# Fitting an antibody Fv to a bacterial carrier domain

A serine at the start of a helix, flanked by an aspartate and an isoleucine, was the landmark of this site on a bacterial carrier domain-containing protein. The starting antibody Fv hydrogen-bonded to it through the backbone of CDR-H3, while the light chain covered nearby hydrophobic and acidic side chains.

Target sequence: MLDNHPQILSVVQEVIHQSSGVSLDRITPESTLFDDLAIDSIDMVDILFNLERKYAIELKIGEIEQYSKAEMGNEPFEIDQVITEKGLEVLRRIIPEIDATKLVQGITIHDIIRLITVRSLANMVAVQIDKKNS

Starting Fv: VH: QVQLQESGPGLVKPSETLSLTCAVSGYSISSLYYLGWIRQPPGKGLEWIGSINKRGNTYYNPSLKSRVTISVDTSKNQFSLKLSSVTAADTAVYYCAGEEGPAPVPGNWGQGTLVTVSS VL: QSVLTQPPSVSAAPGQKVTISCSGSSSKIERRLVSWYQQLPGTAPKLLIYDLFGRVSGIPDRFSGSKSGTSATLGITGLQTGDEADYYCGTVDSSRVLVFGGGTKLEIK

Folding the sequences together gives this model.
């Protein structure tokens, strides 16, 4: 959990700054990466790579669908890319780092990644460090 | 549904400029993150030509960069490719493409148009 | 000229599974945005899967992608005769230059 890793938030902010060139003053914990900070997917790939290397972890953000489907049994996670209500329930449990109030009916898988904030990325890093060390 | 359609001359003489237009429908062109051009010589693989993002920044294949211009006409919901000083090596099917998300990839493709460079 | 290496062809029977590889020579593909395209005979390519966003709308979950180190892999399970096509990988680097692999012909026998 992020509370057990007080350095992670500042490390994530620094990696975002280095990869994207966005000033540290604009990189707040509540900032969304794609929309608020206006980074693109190329910057995002670099950010994830550097965090994974630094902590020797995997941040399988691009595999959210795969992880969510493992919890679905035979129920569909999405229909024509729109996440089902059961899919939203699974997402709230699997990725509590994303603001659950943003997981509303009608969102797509592509919308999920656009909801990632600096804080939620830091929490994801912390969770993966804890899983690696357990 | 983003739909894209290429148009332009199918035959271009060597040393002249190849000029193509892509008409975008079903979506405002100004809302697309990336607009791009790709070509495929007959029987061969894909070659990326270049792209332009919604802020007007252009990115070109280094092997073509001196000969390529991509531009956007938002009032016509169209974007274009100009490739100067063509040779027979520029004979290919030309595709336009657009991407709705913040990724510089050809997400939606036109059907393609064959351009032959020949005397 | 940056090179992405794909096998020229792969074959499998209907119902089976196949993987198609895409390898960079000297640069880590993990630092690039990877995308996969299908080109059915006589048609334009279409995007199947790309990094961070997954499968494009309408692409069945039999298609999956992964990357590690210097390579990326497209996986296709439950093969159908309609999957017979050319498959291309593409990578985008920090300069926003897109490079395609040479393509892999999938034959369903």
């Amino acid at each position: 959990m992020l509370d057990n890793h007080p350095q992670i938030l500042s490390v994530v902010q620094e990696v975002i700054h280095q990869s994207s060139g966005v000033s540290l003053d604009r990189i707040t914990p509540e900032s969304t990466l794609f929309d608020d900070l206006a980074i693109d997917s190329i910057d995002m790939v670099d950010i994830l790579f550097n965090l994974e290397r630094k902590y020797a972890i995997e941040l399988k953000i691009g595999e959210i669908e795969q992880y969510s489907k493992a919890e679905m049994g035979n129920e569909p996670f999405e229909i024509d890319q729109v996440i089902t209500e059961k899919g939203l329930e699974v997402l709230r449990r699997i990725i509590p780092e994303i603001d659950a109030t943003k997981l509303v009916q009608g969102i797509t898988i592509h919308d999920i990644i656009r909801l990632i904030t600096v804080r939620s990325l830091a929490n994801m890093v912390a969770v993966q460090i804890d899983k690696k060390n357990s | 549904q983003v739909q894209l359609q290429e148009s332009g001359p199918g035959l271009v003489k060597p040393s002249e400029t190849l000029s193509l237009t892509c008409a975008v429908s079903g979506y405002s062109i100004s809302s697309l993150y990336y607009l791009g051009w790709i070509r495929q010589p007959p029987g061969k693989g894909l070659e990326w030509i270049g792209s332009i993002n919604k802020r007007g920044n252009t990115y070109y294949n280094p092997s073509l960069k001196s000969r390529v211009t991509i531009s956007v006409d938002t009032s016509k919901n169209q974007f274009s490719l100009k490739l100067s000083s063509v040779t027979a090596a520029d004979t290919a099917v030309y595709y336009c493409a657009g991407e709705e998300g913040p990724a510089p990839v050809p997400g939606n493709w036109g059907q393609g148009t064959l351009v032959t460079v020949s005397s | 000229q940056s090179v992405l290496t794909q096998p020229p062809s792969v074959s499998a029977a209907p119902g089976q599974k196949v993987t198609i590889s895409c390898s960079g020579s000297s640069s880590k593909i993990e630092r690039r945005l990877v995308s996969w395209y299908q080109q059915l005979p006589g048609t334009a390519p279409k995007l199947l899967i790309y990094d961070l966003f997954g499968r494009v709308s309408g692409i069945p979950d039999r298609f999956s992608g992964s990357k590690s180190g210097t390579s990326a892999t497209l996986g296709i399970t439950g093969l159908q005769t309609g999957d017979e096509a050319d498959y291309y990988c593409g990578t985008v680097d920090s300069s926003r230059v897109l490079v395609f692999g040479g393509g892999t012909k999938l034959e369903i026998k």

All structures and binding changes were predicted by computer, and none was measured at the bench. Binder residues are marked HC (heavy chain) or LC (light chain), and unmarked residues belong to the target. Numbering is sequential along each chain. The parent is the best design so far.

## Step 1: HC R55G + HC A103D + LC R31K

Predicted binding after these mutations was on par with the parent's, so the parent stayed. HC D103 added a hydrogen bond to S41, and HC G55 gave up only a glancing contact with A38. LC K31 kept the arginine's salt bridge to D46 but lost its packing on F49. Small gains and losses may have cancelled.

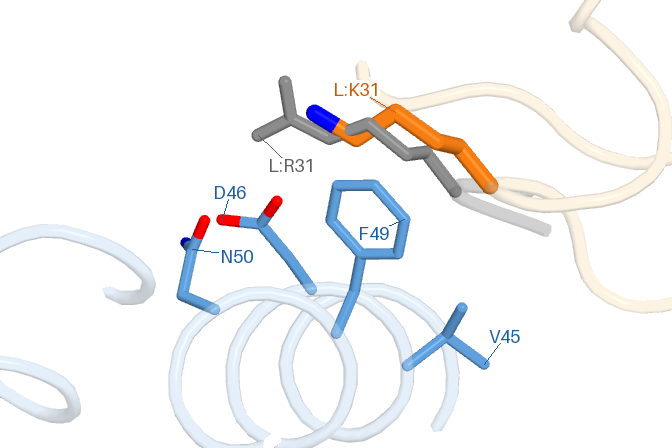
LC R31K near V45, D46, F49 and N50, with the old side chain gray, the new one orange and target residues blue. These views use one predicted model apiece and draw its polar contacts as dashes; the text follows the consensus of the predictions, so the two can differ.

## Step 2: LC R31F + LC F53Q + LC R96Y

This variant was modelled to bind as strongly as the parent and was set aside. LC F31 lost D46 and F49, and LC Q53 lost H110 and I113. LC Y96 replaced salt bridges to D40 and D43 with hydrogen bonds. Extra packing on D40 and V45 may have compensated.

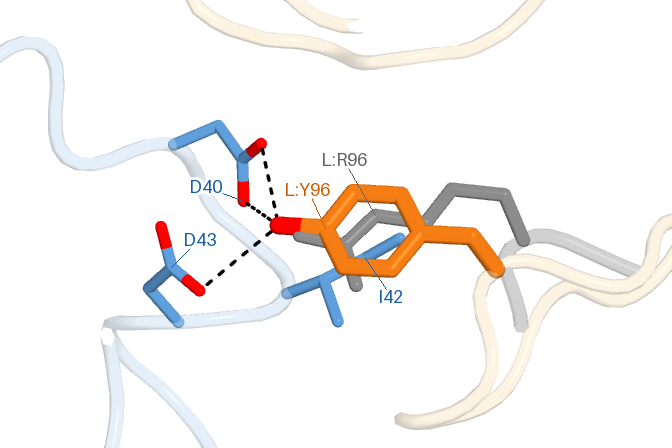
LC R96Y with D40, I42 and D43.

## Step 3: LC R32D

Against the parent, LC R32D tied on predicted affinity and was not kept. Both side chains only grazed V45, probably why reversing the charge mattered so little.

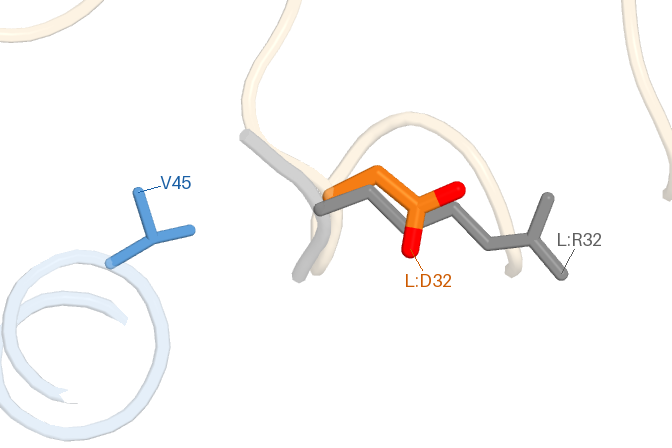
LC R32D beside V45.

## Step 4: HC P102S + LC L33I + LC L52T

The computed outcome of this trio was a loss of binding, so the parent stood. HC S102 retained the backbone hydrogen bond to S41, and LC I33 still lay against S41 and I42. LC T52, however, lost the leucine's contacts with S41, M44, V45 and I113, and LC F53 stopped packing against H110. A short polar residue may suit that greasy patch poorly, though losing the proline's rigidity could also have hurt.

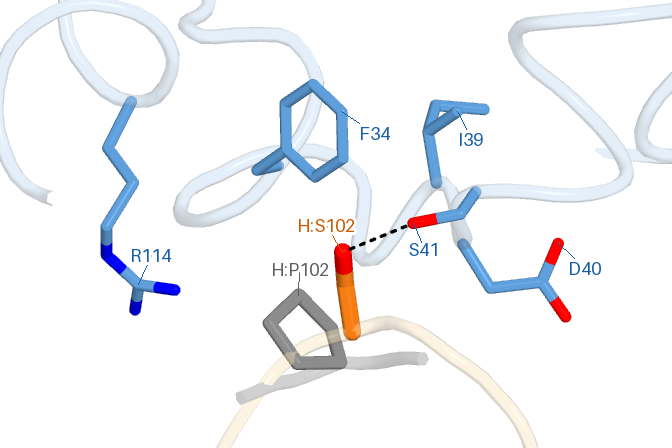
HC P102S with F34, I39, D40, S41 and R114.

## Step 5: LC Y50S

LC Y50S was expected to bind about as well as the parent and was dropped. This framework tyrosine only brushed H110, so serine, with no lasting contact, apparently forfeited little.

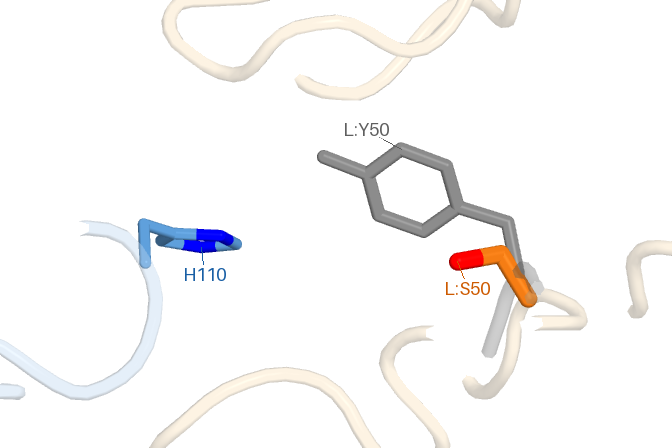
LC Y50S beside H110.

## Step 6: HC P104V

Predicted binding after HC P104V was better, making this the new parent. The proline had rested on I42, whereas valine packed against D40 and made a backbone hydrogen bond to S41. Unlike proline, valine has a backbone NH to donate, a plausible source of the gain. Elsewhere, HC P102 reached R114 and LC L33 reached V45, while LC F53 lost its packing on H110.

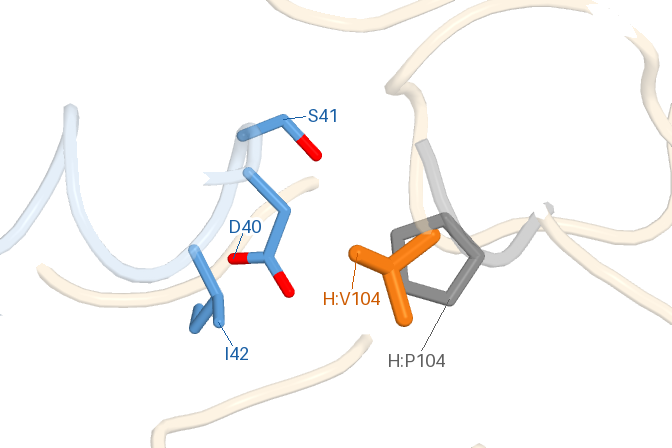
HC P104V with D40, S41 and I42.

## Step 7: LC R31M + LC Y50F

This pair was computed to bind as strongly as the parent, which stayed. LC M31 lost the D46 salt bridge and F49 contact, while LC F50 settled against S41. A new salt bridge from LC R32 to E52 may have helped offset the loss.

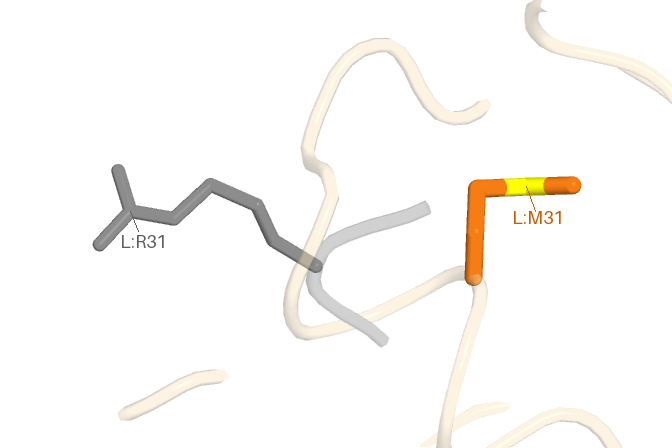
LC R31M, with the old binder overlaid on the new pose.

## Step 8: LC F53Y

LC F53Y tied with the parent on modelled affinity and was not adopted. Tyrosine kept I113 but lost the F34 packing and the backbone hydrogen bond to H110. The contacts did not explain why this cost so little.

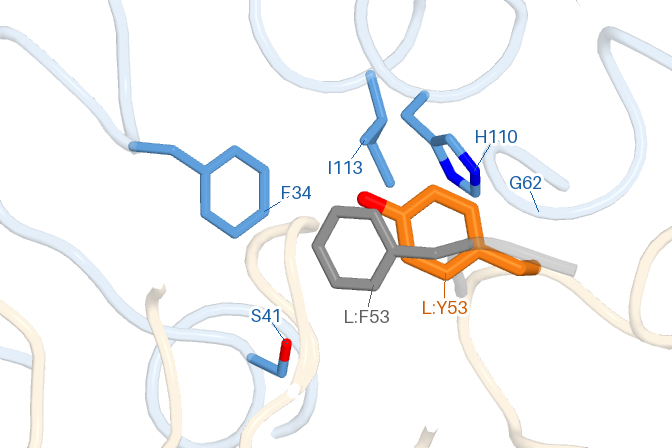
LC F53Y with F34, S41, G62, H110 and I113.

## Step 9: HC V104P + LC L52A + LC R55Y

These mutations brought no real change in predicted binding, and the parent remained. Restoring HC P104 removed the hydrogen bond to S41, and LC A52 gave up packing on S41, M44 and I113. In a shifted pose, LC Y55 traded an E78 salt bridge and an awkward like charge near K69 for packing on E65, K69, F77, E78 and I109. That broad contact, with new heavy-chain hydrogen bonds to D40 and Q81, may have balanced the losses.

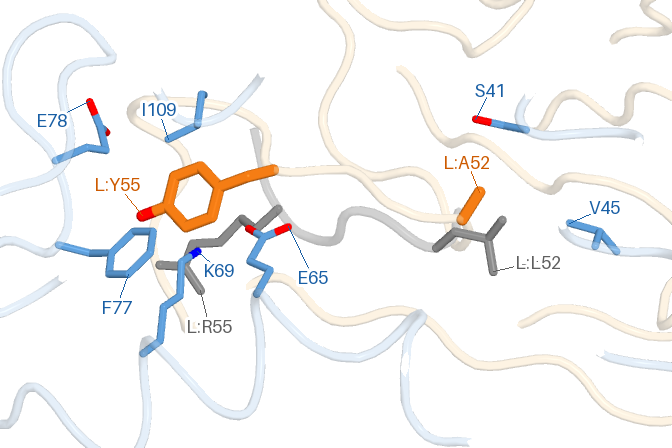
LC R55Y and LC L52A near S41, V45, E65, K69, F77, E78 and I109, with the old binder overlaid on the new pose.

## Step 10: HC G101D + HC A103D

This double mutant was predicted to bind more avidly and became the parent. Both positions had hardly engaged the target. Now HC D101 formed a salt bridge with R114 and a hydrogen bond to H110, while HC D103 hydrogen-bonded to S41. LC D61 also gained a salt bridge to K69. Carboxylates plausibly suited the basic patch and the serine, but neither mutation was tested alone.

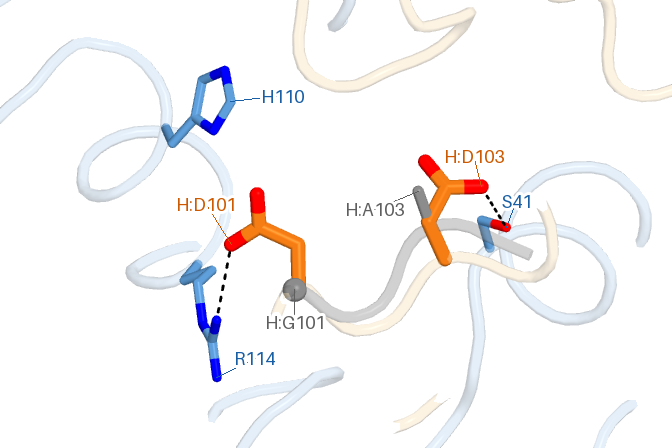
HC G101D and HC A103D with S41, H110 and R114.

## Step 11: HC R55G + LC E30R + LC V56A

Modelled binding after these mutations beat the parent's, and all three were carried forward. LC R30 exchanged the glutamate's packing on F49 for a salt bridge with E52. HC G55 lost a faint contact with A38, and LC A56 skimmed Q81 as valine had. The new charge pair was the most visible explanation, although no variant isolated it.

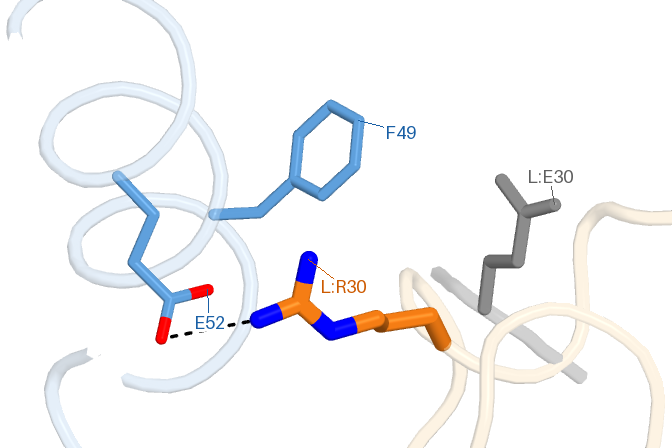
LC E30R with F49 and E52.

## Step 12: LC R31Q

With LC R31Q, the Fv was predicted to bind as strongly as the parent, so arginine stayed. Glutamine held on to F49 but shed both the D46 salt bridge and the like charge near R53, perhaps an even trade.

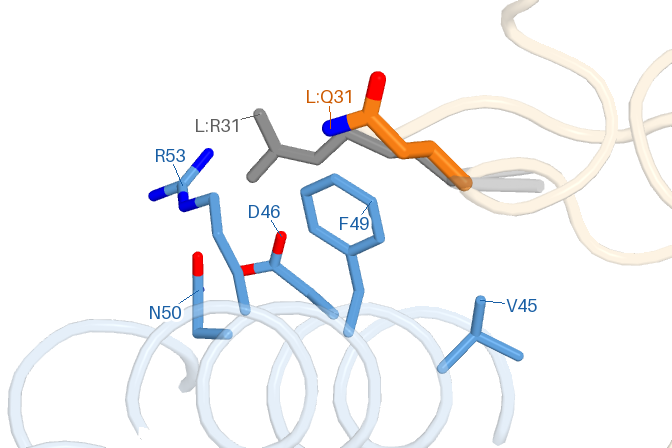
LC R31Q with V45, D46, F49, N50 and R53.

## Step 13: LC R32H + LC R96Y

This variant drew level with the parent on computed affinity and was not kept. LC H32 stayed peripheral, as the arginine had been. LC Y96 lost the salt bridges to D40 and D43, but hydrogen-bonded to D40 and packed against D40 and I42, apparently an adequate substitute.

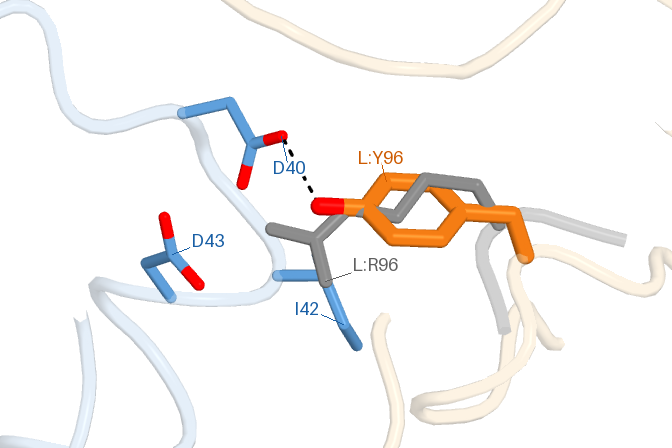
LC R96Y beside D40, I42 and D43.

## Step 14: LC F53H + LC D93F + LC R96K

The predicted outcome of this set was a large loss of binding, and the parent was retained. In the parent, LC F53 nestled against F34, H110, I113 and R114, LC R96 bridged D40 and D43, and LC D93 only grazed I42. The mutant could not be placed reliably on the target, so its contacts could not reveal the cause.

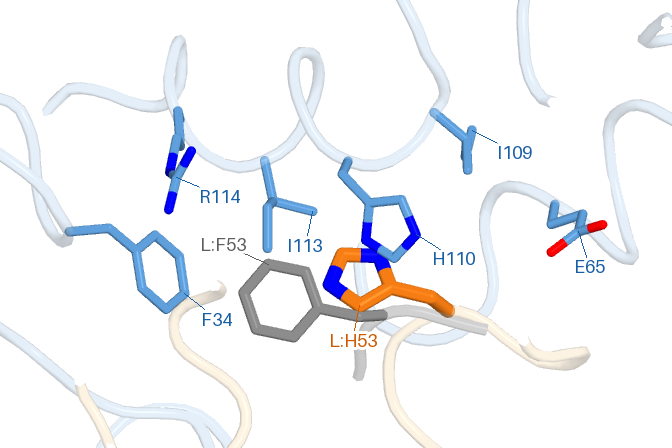
LC F53H with F34, E65, I109, H110, I113 and R114.

## The final design and what the target wanted

The best design came from step 11 and was predicted to bind far better than the start. It carried HC R55G + HC G101D + HC A103D + HC P104V + LC E30R + LC V56A.

Final Fv: VH: QVQLQESGPGLVKPSETLSLTCAVSGYSISSLYYLGWIRQPPGKGLEWIGSINKGGNTYYNPSLKSRVTISVDTSKNQFSLKLSSVTAADTAVYYCAGEEDPDVVPGNWGQGTLVTVSS VL: QSVLTQPPSVSAAPGQKVTISCSGSSSKIRRRLVSWYQQLPGTAPKLLIYDLFGRASGIPDRFSGSKSGTSATLGITGLQTGDEADYYCGTVDSSRVLVFGGGTKLEIK

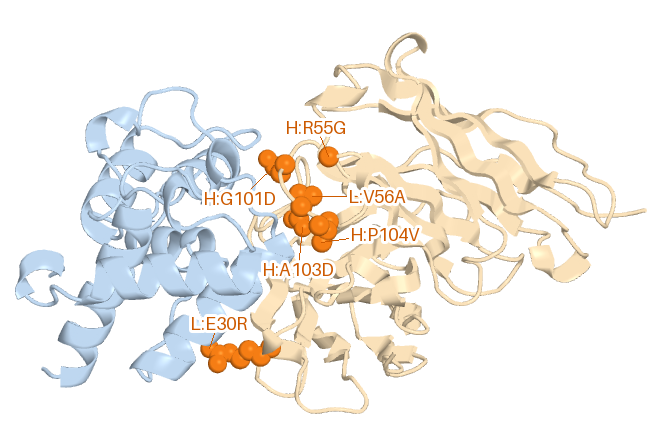
The final complex, with the target pale blue, the binder pale orange and the changed side chains as orange spheres.

The predictions favored a CDR-H3 that hydrogen-bonded repeatedly to S41, through the backbones of HC P102 and HC V104 and through HC D103, with acidic HC D101 facing H110 and R114. In the light chain, they favored hydrophobic LC L33, LC L52 and LC F53 over the surface formed by F34, I42, M44, V45 and I113. Arginines met the surrounding acids: LC R30 at E52, LC R55 at E65 and E78, and LC R96 at D40 and D43.

LC positions 31, 32 and 50 were forgiving, and variants with tyrosine at LC 53, LC 55 or LC 96 held level. The models argued against HC P102S + LC L33I + LC L52T and especially LC F53H + LC D93F + LC R96K, both of which altered several central contact residues at once.